# Fitting a minibinder to a strand, a helix and a tail

Let's begin with the surface our binder covers. It takes in a strand near the target's N-terminus, a helical stretch that mixes leucines with polar, charged and aromatic side chains, and an isoleucine-bearing tail at the C-terminus. The target is a bacterial protein annotated as a large polyvalent protein associated domain-containing protein, and we may be looking at just one domain of it.

Here is the target: MMYPYMTLADETEIVHSQIIEKDGMRKVIVNFERPTEDGFDSARCELPDYKWTERQGYSDEEIAMFEELLHNNAHLLYRYAENGGIQIA

And here is the starting minibinder, 65 residues long: SPNLTRAEENKETAATHMKDTAEFYRELGSVDLEAIRKQSESVVKNFPGLGITAEEFAEKLLALI

Modelled complex:
Amino acid sequence: MMYPYMTLADETEIVHSQIIEKDGMRKVIVNFERPTEDGFDSARCELPDYKWTERQGYSDEEIAMFEELLHNNAHLLYRYAENGGIQIA
Amino acid sequence: SPNLTRAEENKETAATHMKDTAEFYRELGSVDLEAIRKQSESVVKNFPGLGITAEEFAEKLLALI
């Protein structure tokens, strides 16, 4: 199940998984999806190794920006992954 | 207008991130100032319509800890 995290100015929706315990690690899957005229751009990254497992439509520059965002937001992503997602007041 | 609604949602999300980050550091028992600076820059970069600077976001966050 994926939980909303934030929507970027370009309409990219960022969502995350719950904690996934696999390979001796506590993983969080983060998905990026943006509507386009004919479909969607998409990307998927596994934390904590920052392994990109899917990419369609996003440029190298956009992926680099997403990776920077993930590094700067990892503490919240893990906190929300443990607690059932962000709770907006 | 849809743009105004989006701006309000972004402000609410950023405020929630600020509150939850402060709680994270309160629970941790120590504060990582460099990490707060980087997160604050990321928030302002990714929500350019917030109307505050990264420094202002960080100052408000620290005040909650």

The binder's first helix reaches the target's tail, Tyr5 on its strand, and its helical surface from His75 to Tyr80. The binder's second helix runs along target residues Glu68 to His75, and the loop after it meets target Met6.

Every structure and outcome we discuss is a computational prediction, untested at the bench. Each variant is built on the running best, initially the starting design, and compared with it.

## 1. R6H

We start in the binder's first helix with R6H, replacing an arginine that forms a salt bridge with target Glu11. With this mutation engineered in, the target is predicted to find the binder an essentially unchanged partner. The histidine only grazes target Thr7, so the salt bridge seems to be worth little. We stay with the starting design.

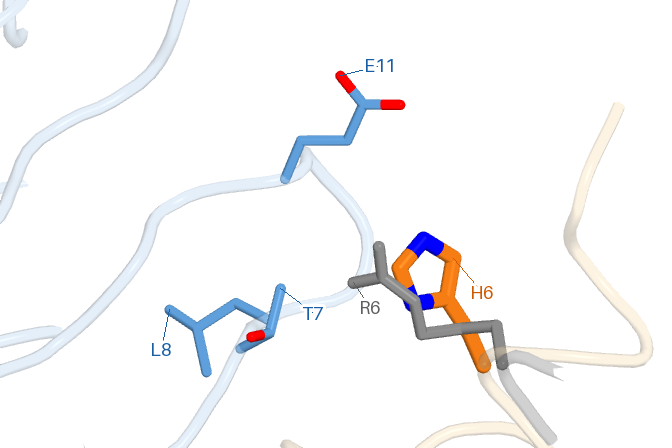
R6H beside target Thr7, Leu8 and Glu11, with the old side chain in gray, the new one in orange and target residues in blue. Here and below, any dashes link polar atoms that lie close in one sampled model; the description keeps to bonds found in a majority of the models.

## 2. H17V

H17V replaces a histidine resting against target Tyr5 and Leu76. Against the target, this form is predicted to perform worse than the running best. Valine keeps Leu76 but loses Tyr5, and a new contact between binder Thr13 and target Ile88 does not compensate. Valine is probably too short to span strand and helix.

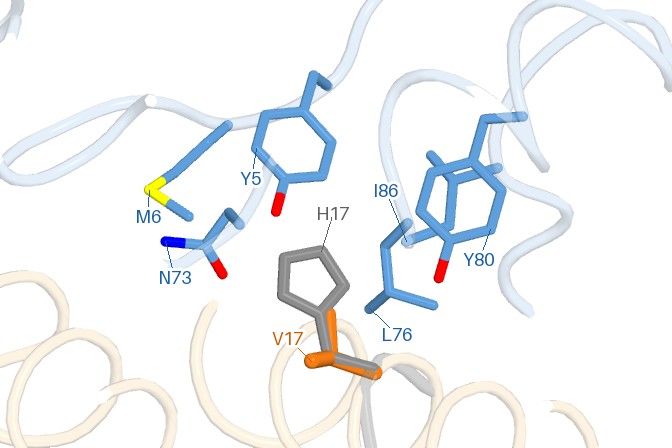
H17V among target Tyr5, Met6, Leu76 and Tyr80.

## 3. F24I

Further along the first helix, F24I removes a ring that lies on target His75. The modelled interaction roughly matches that of the running best. Isoleucine touches target His75 and Arg79, suggesting that a nonpolar side chain can do this job without being aromatic. We keep Phe24.

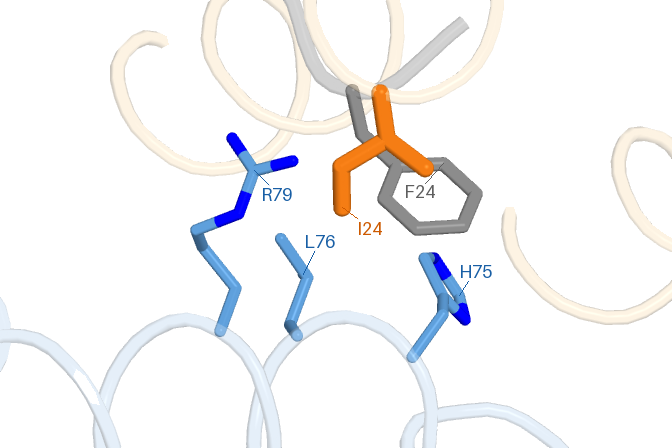
F24I with target His75, Leu76 and Arg79.

## 4. F24N+F47Q

F24N+F47Q swaps two phenylalanines for amides, one at target His75 and the other, in the binder's loop, at target Met6. This variant is expected to be a far weaker binder than the running best.

Both amides retain those partners, and Asn24 adds a hydrogen bond to target Arg79. However, binder Gln39 lets go of target His75, and binder Ser42 loses its hydrogen bond to target Asn73. Reduced nonpolar burial may unsettle the interface, though we cannot divide the blame between the mutations.

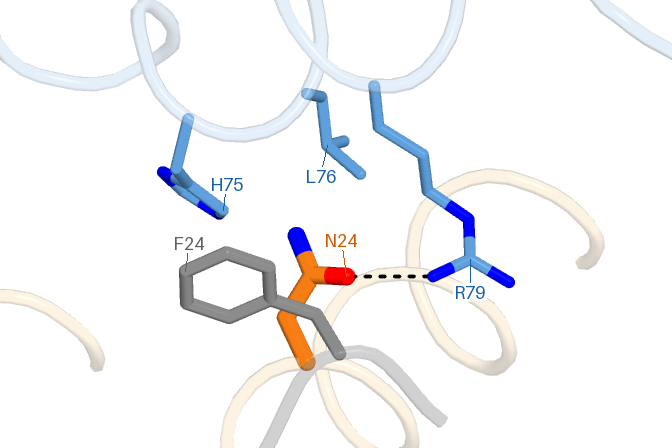
The F24N site, facing target His75, Leu76 and Arg79.

## 5. T16L

T16L enlarges a first-helix residue that sits against Ile86 in the target's tail. Predicted binding is more or less preserved. Leucine reaches target Ile88 as well, and the contacts do not explain why that brings no benefit. Thr16 stays.

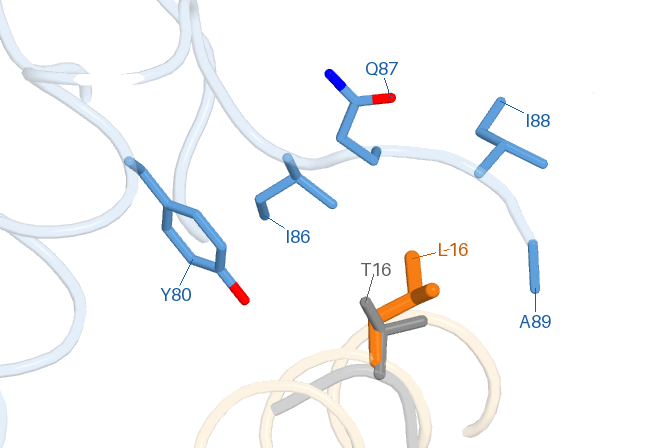
T16L near target Tyr80, Ile86 and Ile88.

## 6. F47Y

Back in the loop, F47Y adds a hydroxyl to the ring that leans on target Met6. The target is predicted to find this binder a looser partner. Tyrosine still touches Met6 and hydrogen-bonds to the backbone of target Thr7, while binder Lys38 settles against target Asn72. Notice that extra contacts need not help: removing water from a hydroxyl may cost more than its new bond repays.

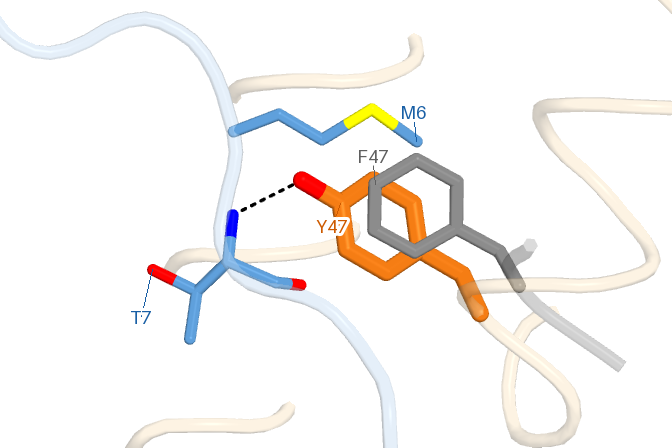
F47Y beside target Met6 and Thr7.

## 7. E12I

E12I replaces a first-helix glutamate that only brushes target Ile88. In the prediction, this form performs far better than the running best. Isoleucine nestles against Ile88, and the likely advantage is that a nonpolar patch now has a nonpolar neighbor in place of a charge. We carry E12I forward.

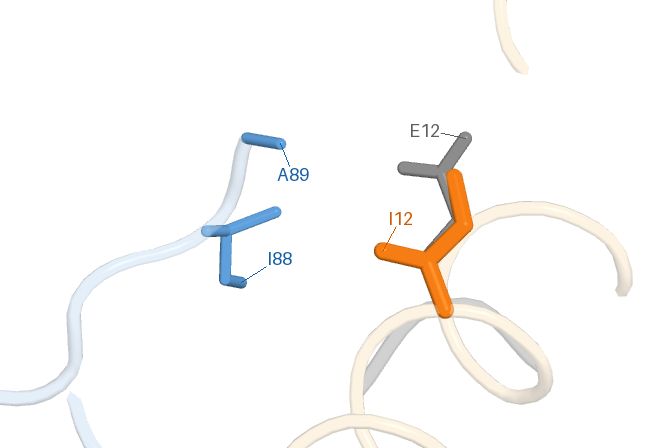
E12I next to target Ile88 and Ala89.

## 8. D20Y+K38S

D20Y+K38S alters both contacting helices. Binder Asp20 touches and hydrogen-bonds to target Tyr80, while Lys38 just reaches target Asn72. The computed interaction is far weaker than that of the running best.

Tyr20 spreads over target Leu76, Arg79 and Tyr80 and hydrogen-bonds to Asn83, and Ser38 bonds to target Asn72. But the binder shifts, pulling its Thr16 off target Ile86 and its Glu23 off target Arg79 as other contacts form. The bulky tyrosine may force that movement, although neither mutation is tested alone.

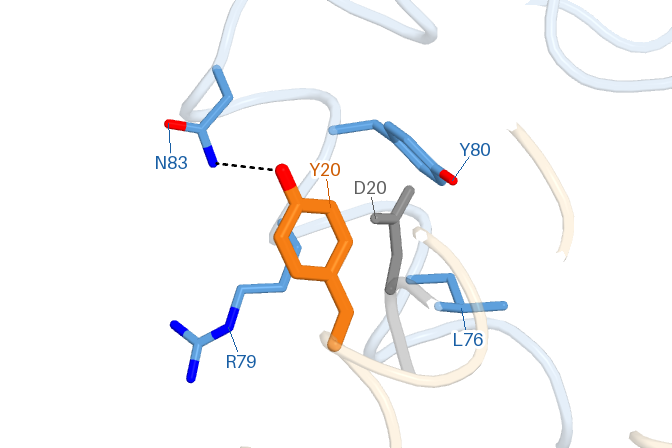
The D20Y site, with target Leu76, Arg79, Tyr80 and Asn83.

## 9. F47L

F47L trades the loop's ring on target Met6 for a smaller aliphatic side chain. The variant is expected to be a stronger binder than the running best. Leucine holds on to Met6, binder His17 gains a hydrogen bond to the backbone of target Tyr5, and binder Lys38 meets target Asn72, though contacts with target Ile86 and His75 slip. Perhaps leucine lets the binder seat more comfortably than either ring does. F47L joins E12I in the running best.

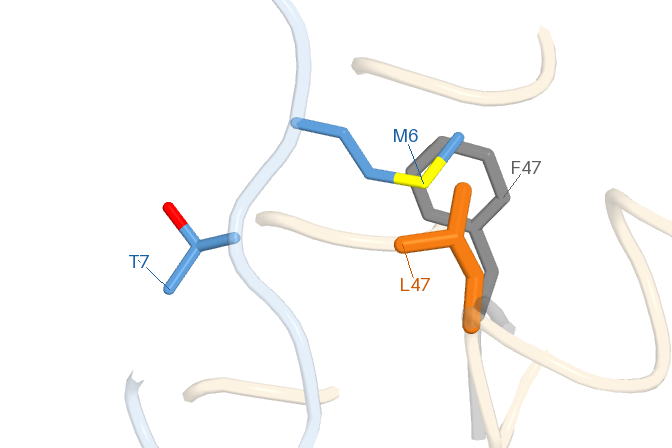
F47L beside target Met6 and Thr7.

## 10. H17F

H17F replaces the histidine that now makes that backbone bond and touches target Tyr5, Leu76 and Tyr80. Modelled binding is about the same. Phenylalanine keeps those neighbors and adds target Met6 and Ile86, but cannot make the hydrogen bond. The gain and loss plausibly cancel, and the running best stands.

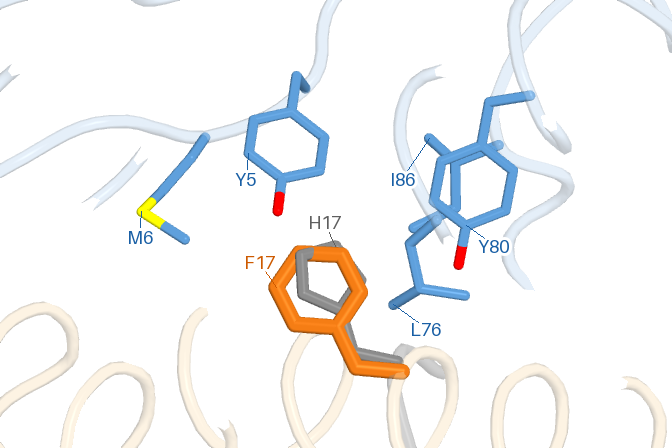
H17F surrounded by target Tyr5, Met6, Leu76, Tyr80 and Ile86.

## 11. S42N

In the second helix, S42N lengthens a side chain that hydrogen-bonds to target Asn73. The prediction gives the target a looser partner. Asparagine keeps the bond and also presses on target Leu69 and Asn72. Elsewhere contacts rearrange, with binder His17 losing its backbone bond and binder Arg6 its salt bridge. I read this as a spot with little spare room.

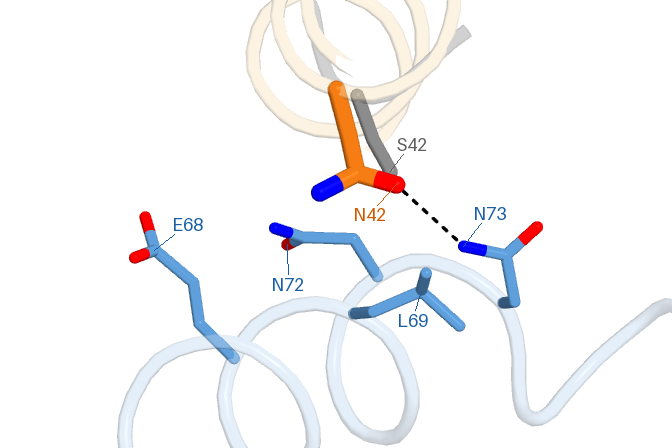
S42N facing target Glu68, Leu69, Asn72 and Asn73.

## 12. D20E+L47I

D20E+L47I lengthens the acid bonded to target Tyr80 and moves the branch in the side chain on target Met6. This form is computed to perform on a par with the running best. Glu20 still touches Tyr80 and forms a salt bridge with target Arg79, while Ile47 stays on Met6. Both mutations conserve their chemistry, which may explain the tolerance, though opposing effects could be hidden. We adopt neither.

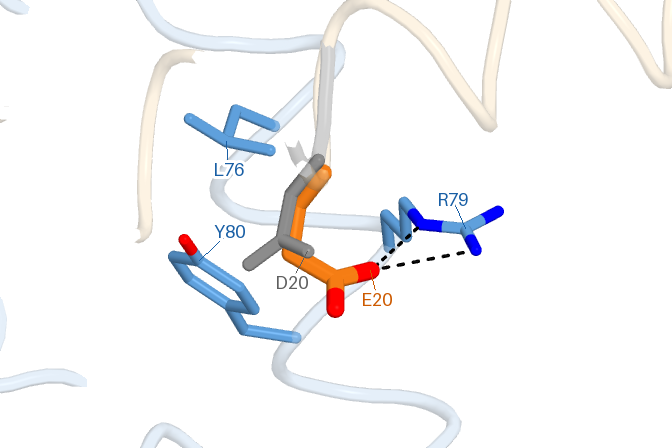
The D20E site, with target Leu76, Arg79 and Tyr80.

## 13. T21I

T21I changes a first-helix threonine in light contact with target His75 and Leu76. Carrying it, the binder forms a predicted interaction far weaker than that of the running best. Isoleucine lies against Leu76, but binder Lys38 and Gln39 lose their packing against target Asn72 and His75, respectively. The added bulk may prop the second helix away from the target.

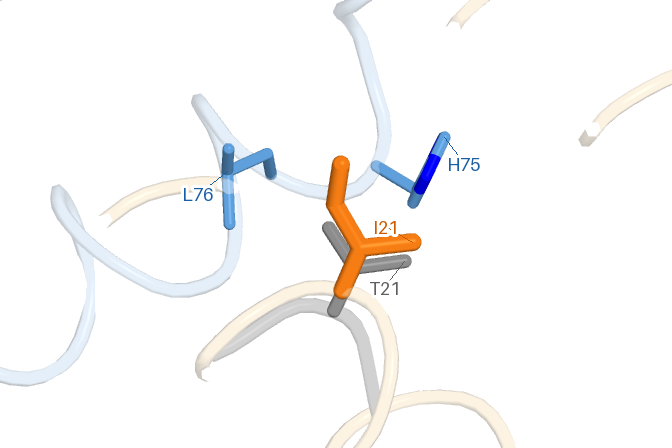
T21I against target His75 and Leu76.

## 14. E23K+N46D

E23K+N46D reverses the charge of a residue lying along target Arg79 and puts an acid where asparagine touches target Leu8 and Leu69. The result is expected to be a much weaker binder than the running best. No reliable bound arrangement emerges, so we have no new contacts to inspect. Lysine could repel Arg79, and aspartate could be costly to bury between leucines; either or both may be responsible.

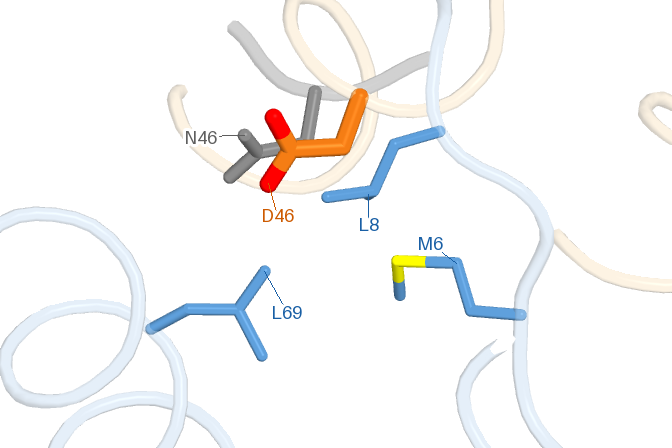
The N46D site, with target Met6, Leu8 and Leu69.

## 15. H17F+Q39F

H17F+Q39F revisits the histidine at target Tyr5, Leu76 and Tyr80, and also replaces a second-helix glutamine that touches and hydrogen-bonds to target His75. Predicted binding is improved.

Phe17 again extends to target Met6 and Ile86, and Phe39 covers target Asn73, His75 and Leu76. Binder Thr21 now supplies a hydrogen bond to His75. Since H17F alone is neutral on this same background, the gain points to Q39F, by itself or together with Phe17, probably through burial around Leu76. We carry both forward.

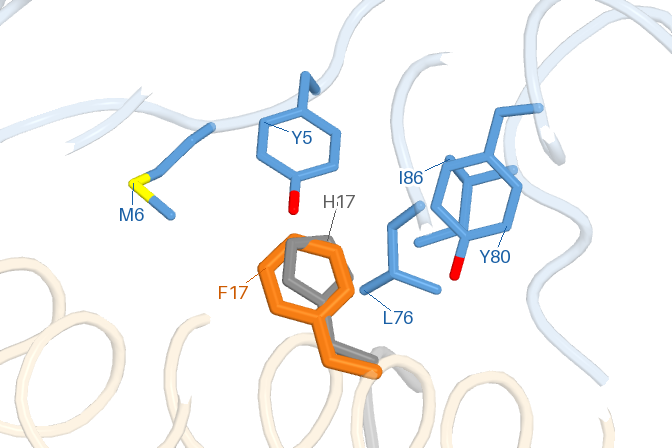
The H17F site, with target Tyr5, Met6, Leu76, Tyr80 and Ile86.

## 16. F17M+E27W

F17M+E27W replaces the ring linking the target's strand, helix and tail, along with a glutamate that forms a salt bridge with target Arg79. The target is predicted to find this a far looser partner, and the binder cannot be placed with any certainty. Flexible methionine may fill the ring's space poorly, and tryptophan gives up a charge pair, but we cannot separate their effects.

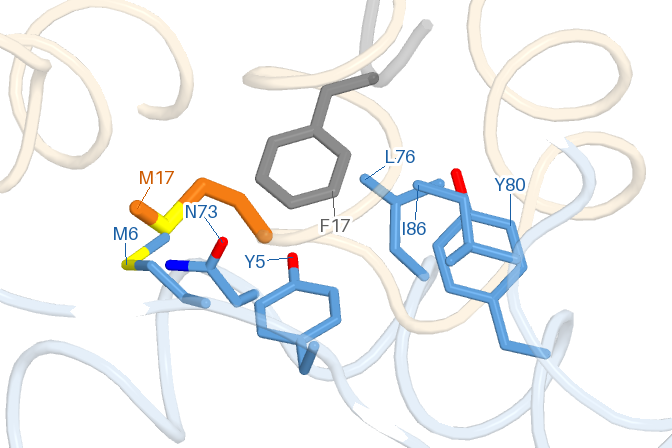
F17M, with the variant laid onto the earlier design's pose, near target Tyr5, Met6, Leu76, Tyr80 and Ile86.

## 17. F24L

F24L returns us to the first-helix ring on target His75. As modelled, this form performs about level with the running best. Leucine touches target His75 and Arg79, while binder Glu23 loses contact with that arginine. As with isoleucine, nonpolar bulk appears sufficient. Phe24 remains.

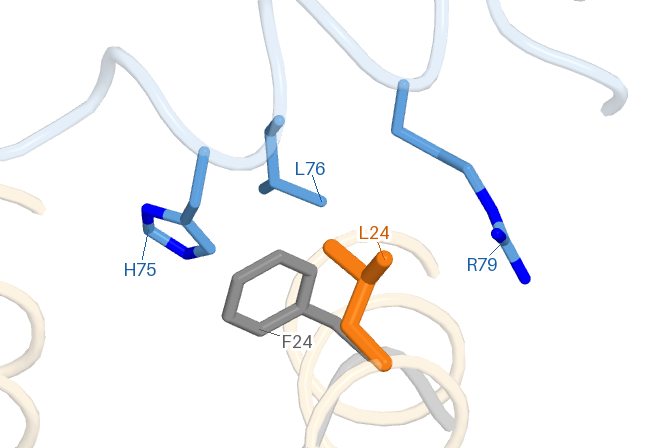
F24L with target His75, Leu76 and Arg79.

## 18. K45Y

K45Y replaces a second-helix lysine that now only skims target Met65 and Glu68. The predicted interaction roughly matches that of the running best. Tyrosine rests on Met65, perhaps too peripherally to matter, and we keep Lys45.

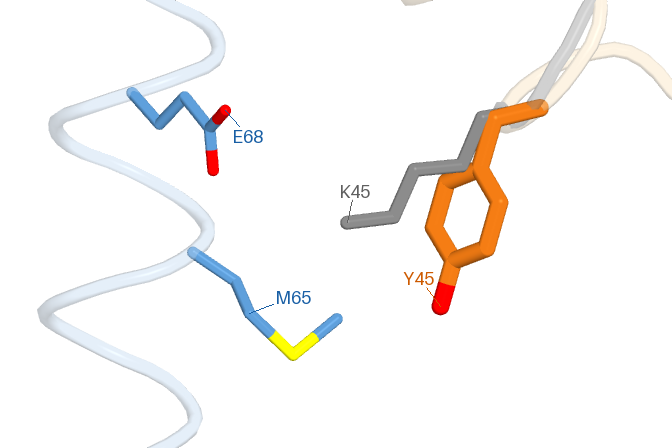
K45Y near target Met65 and Glu68.

## What this target wants

The best design overall carries E12I+H17F+Q39F+F47L. Its interface is confidently modelled, and it is predicted to bind far better than the starting design.

Here is its sequence: SPNLTRAEENKITAATFMKDTAEFYRELGSVDLEAIRKFSESVVKNLPGLGITAEEFAEKLLALI

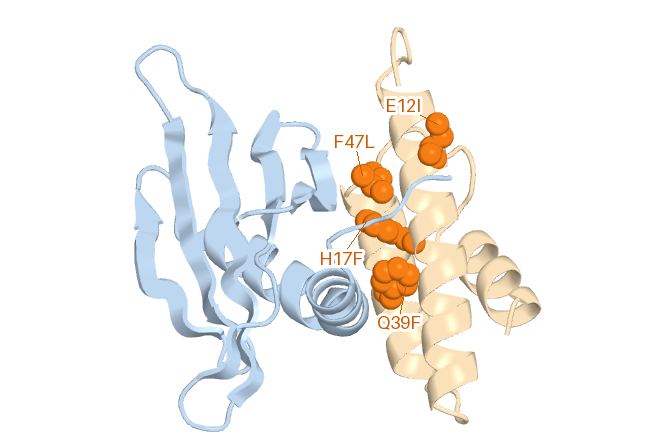
The whole final complex, with the target in pale blue, the binder in pale orange and side chains that differ from the start as orange spheres.

The predictions favor well-fitted nonpolar side chains across this surface: isoleucine at binder position 12 for target Ile88, leucine at 47 for target Met6, and phenylalanine at 39 over target His75 and Leu76. Binder position 17 suits a ring that spans target Tyr5 and Leu76, while 24 accepts phenylalanine, leucine or isoleucine.

Around these, they favor keeping the binder's small polar residues, Thr21 at target His75 and Ser42 at target Asn73. Retaining the binder's acids at 20, 23 and 27 near target Arg79 and Tyr80, and its neutral Asn46, also looks prudent, although that evidence comes from paired mutations. Binder positions 6 and 45 tolerate the changes tried.

What the predictions discourage is extra bulk at binder positions 21 and 42, a short side chain at 17, a negative charge at 12 and a polar group at 47. Judge each new contact by what it does to the rest of the interface.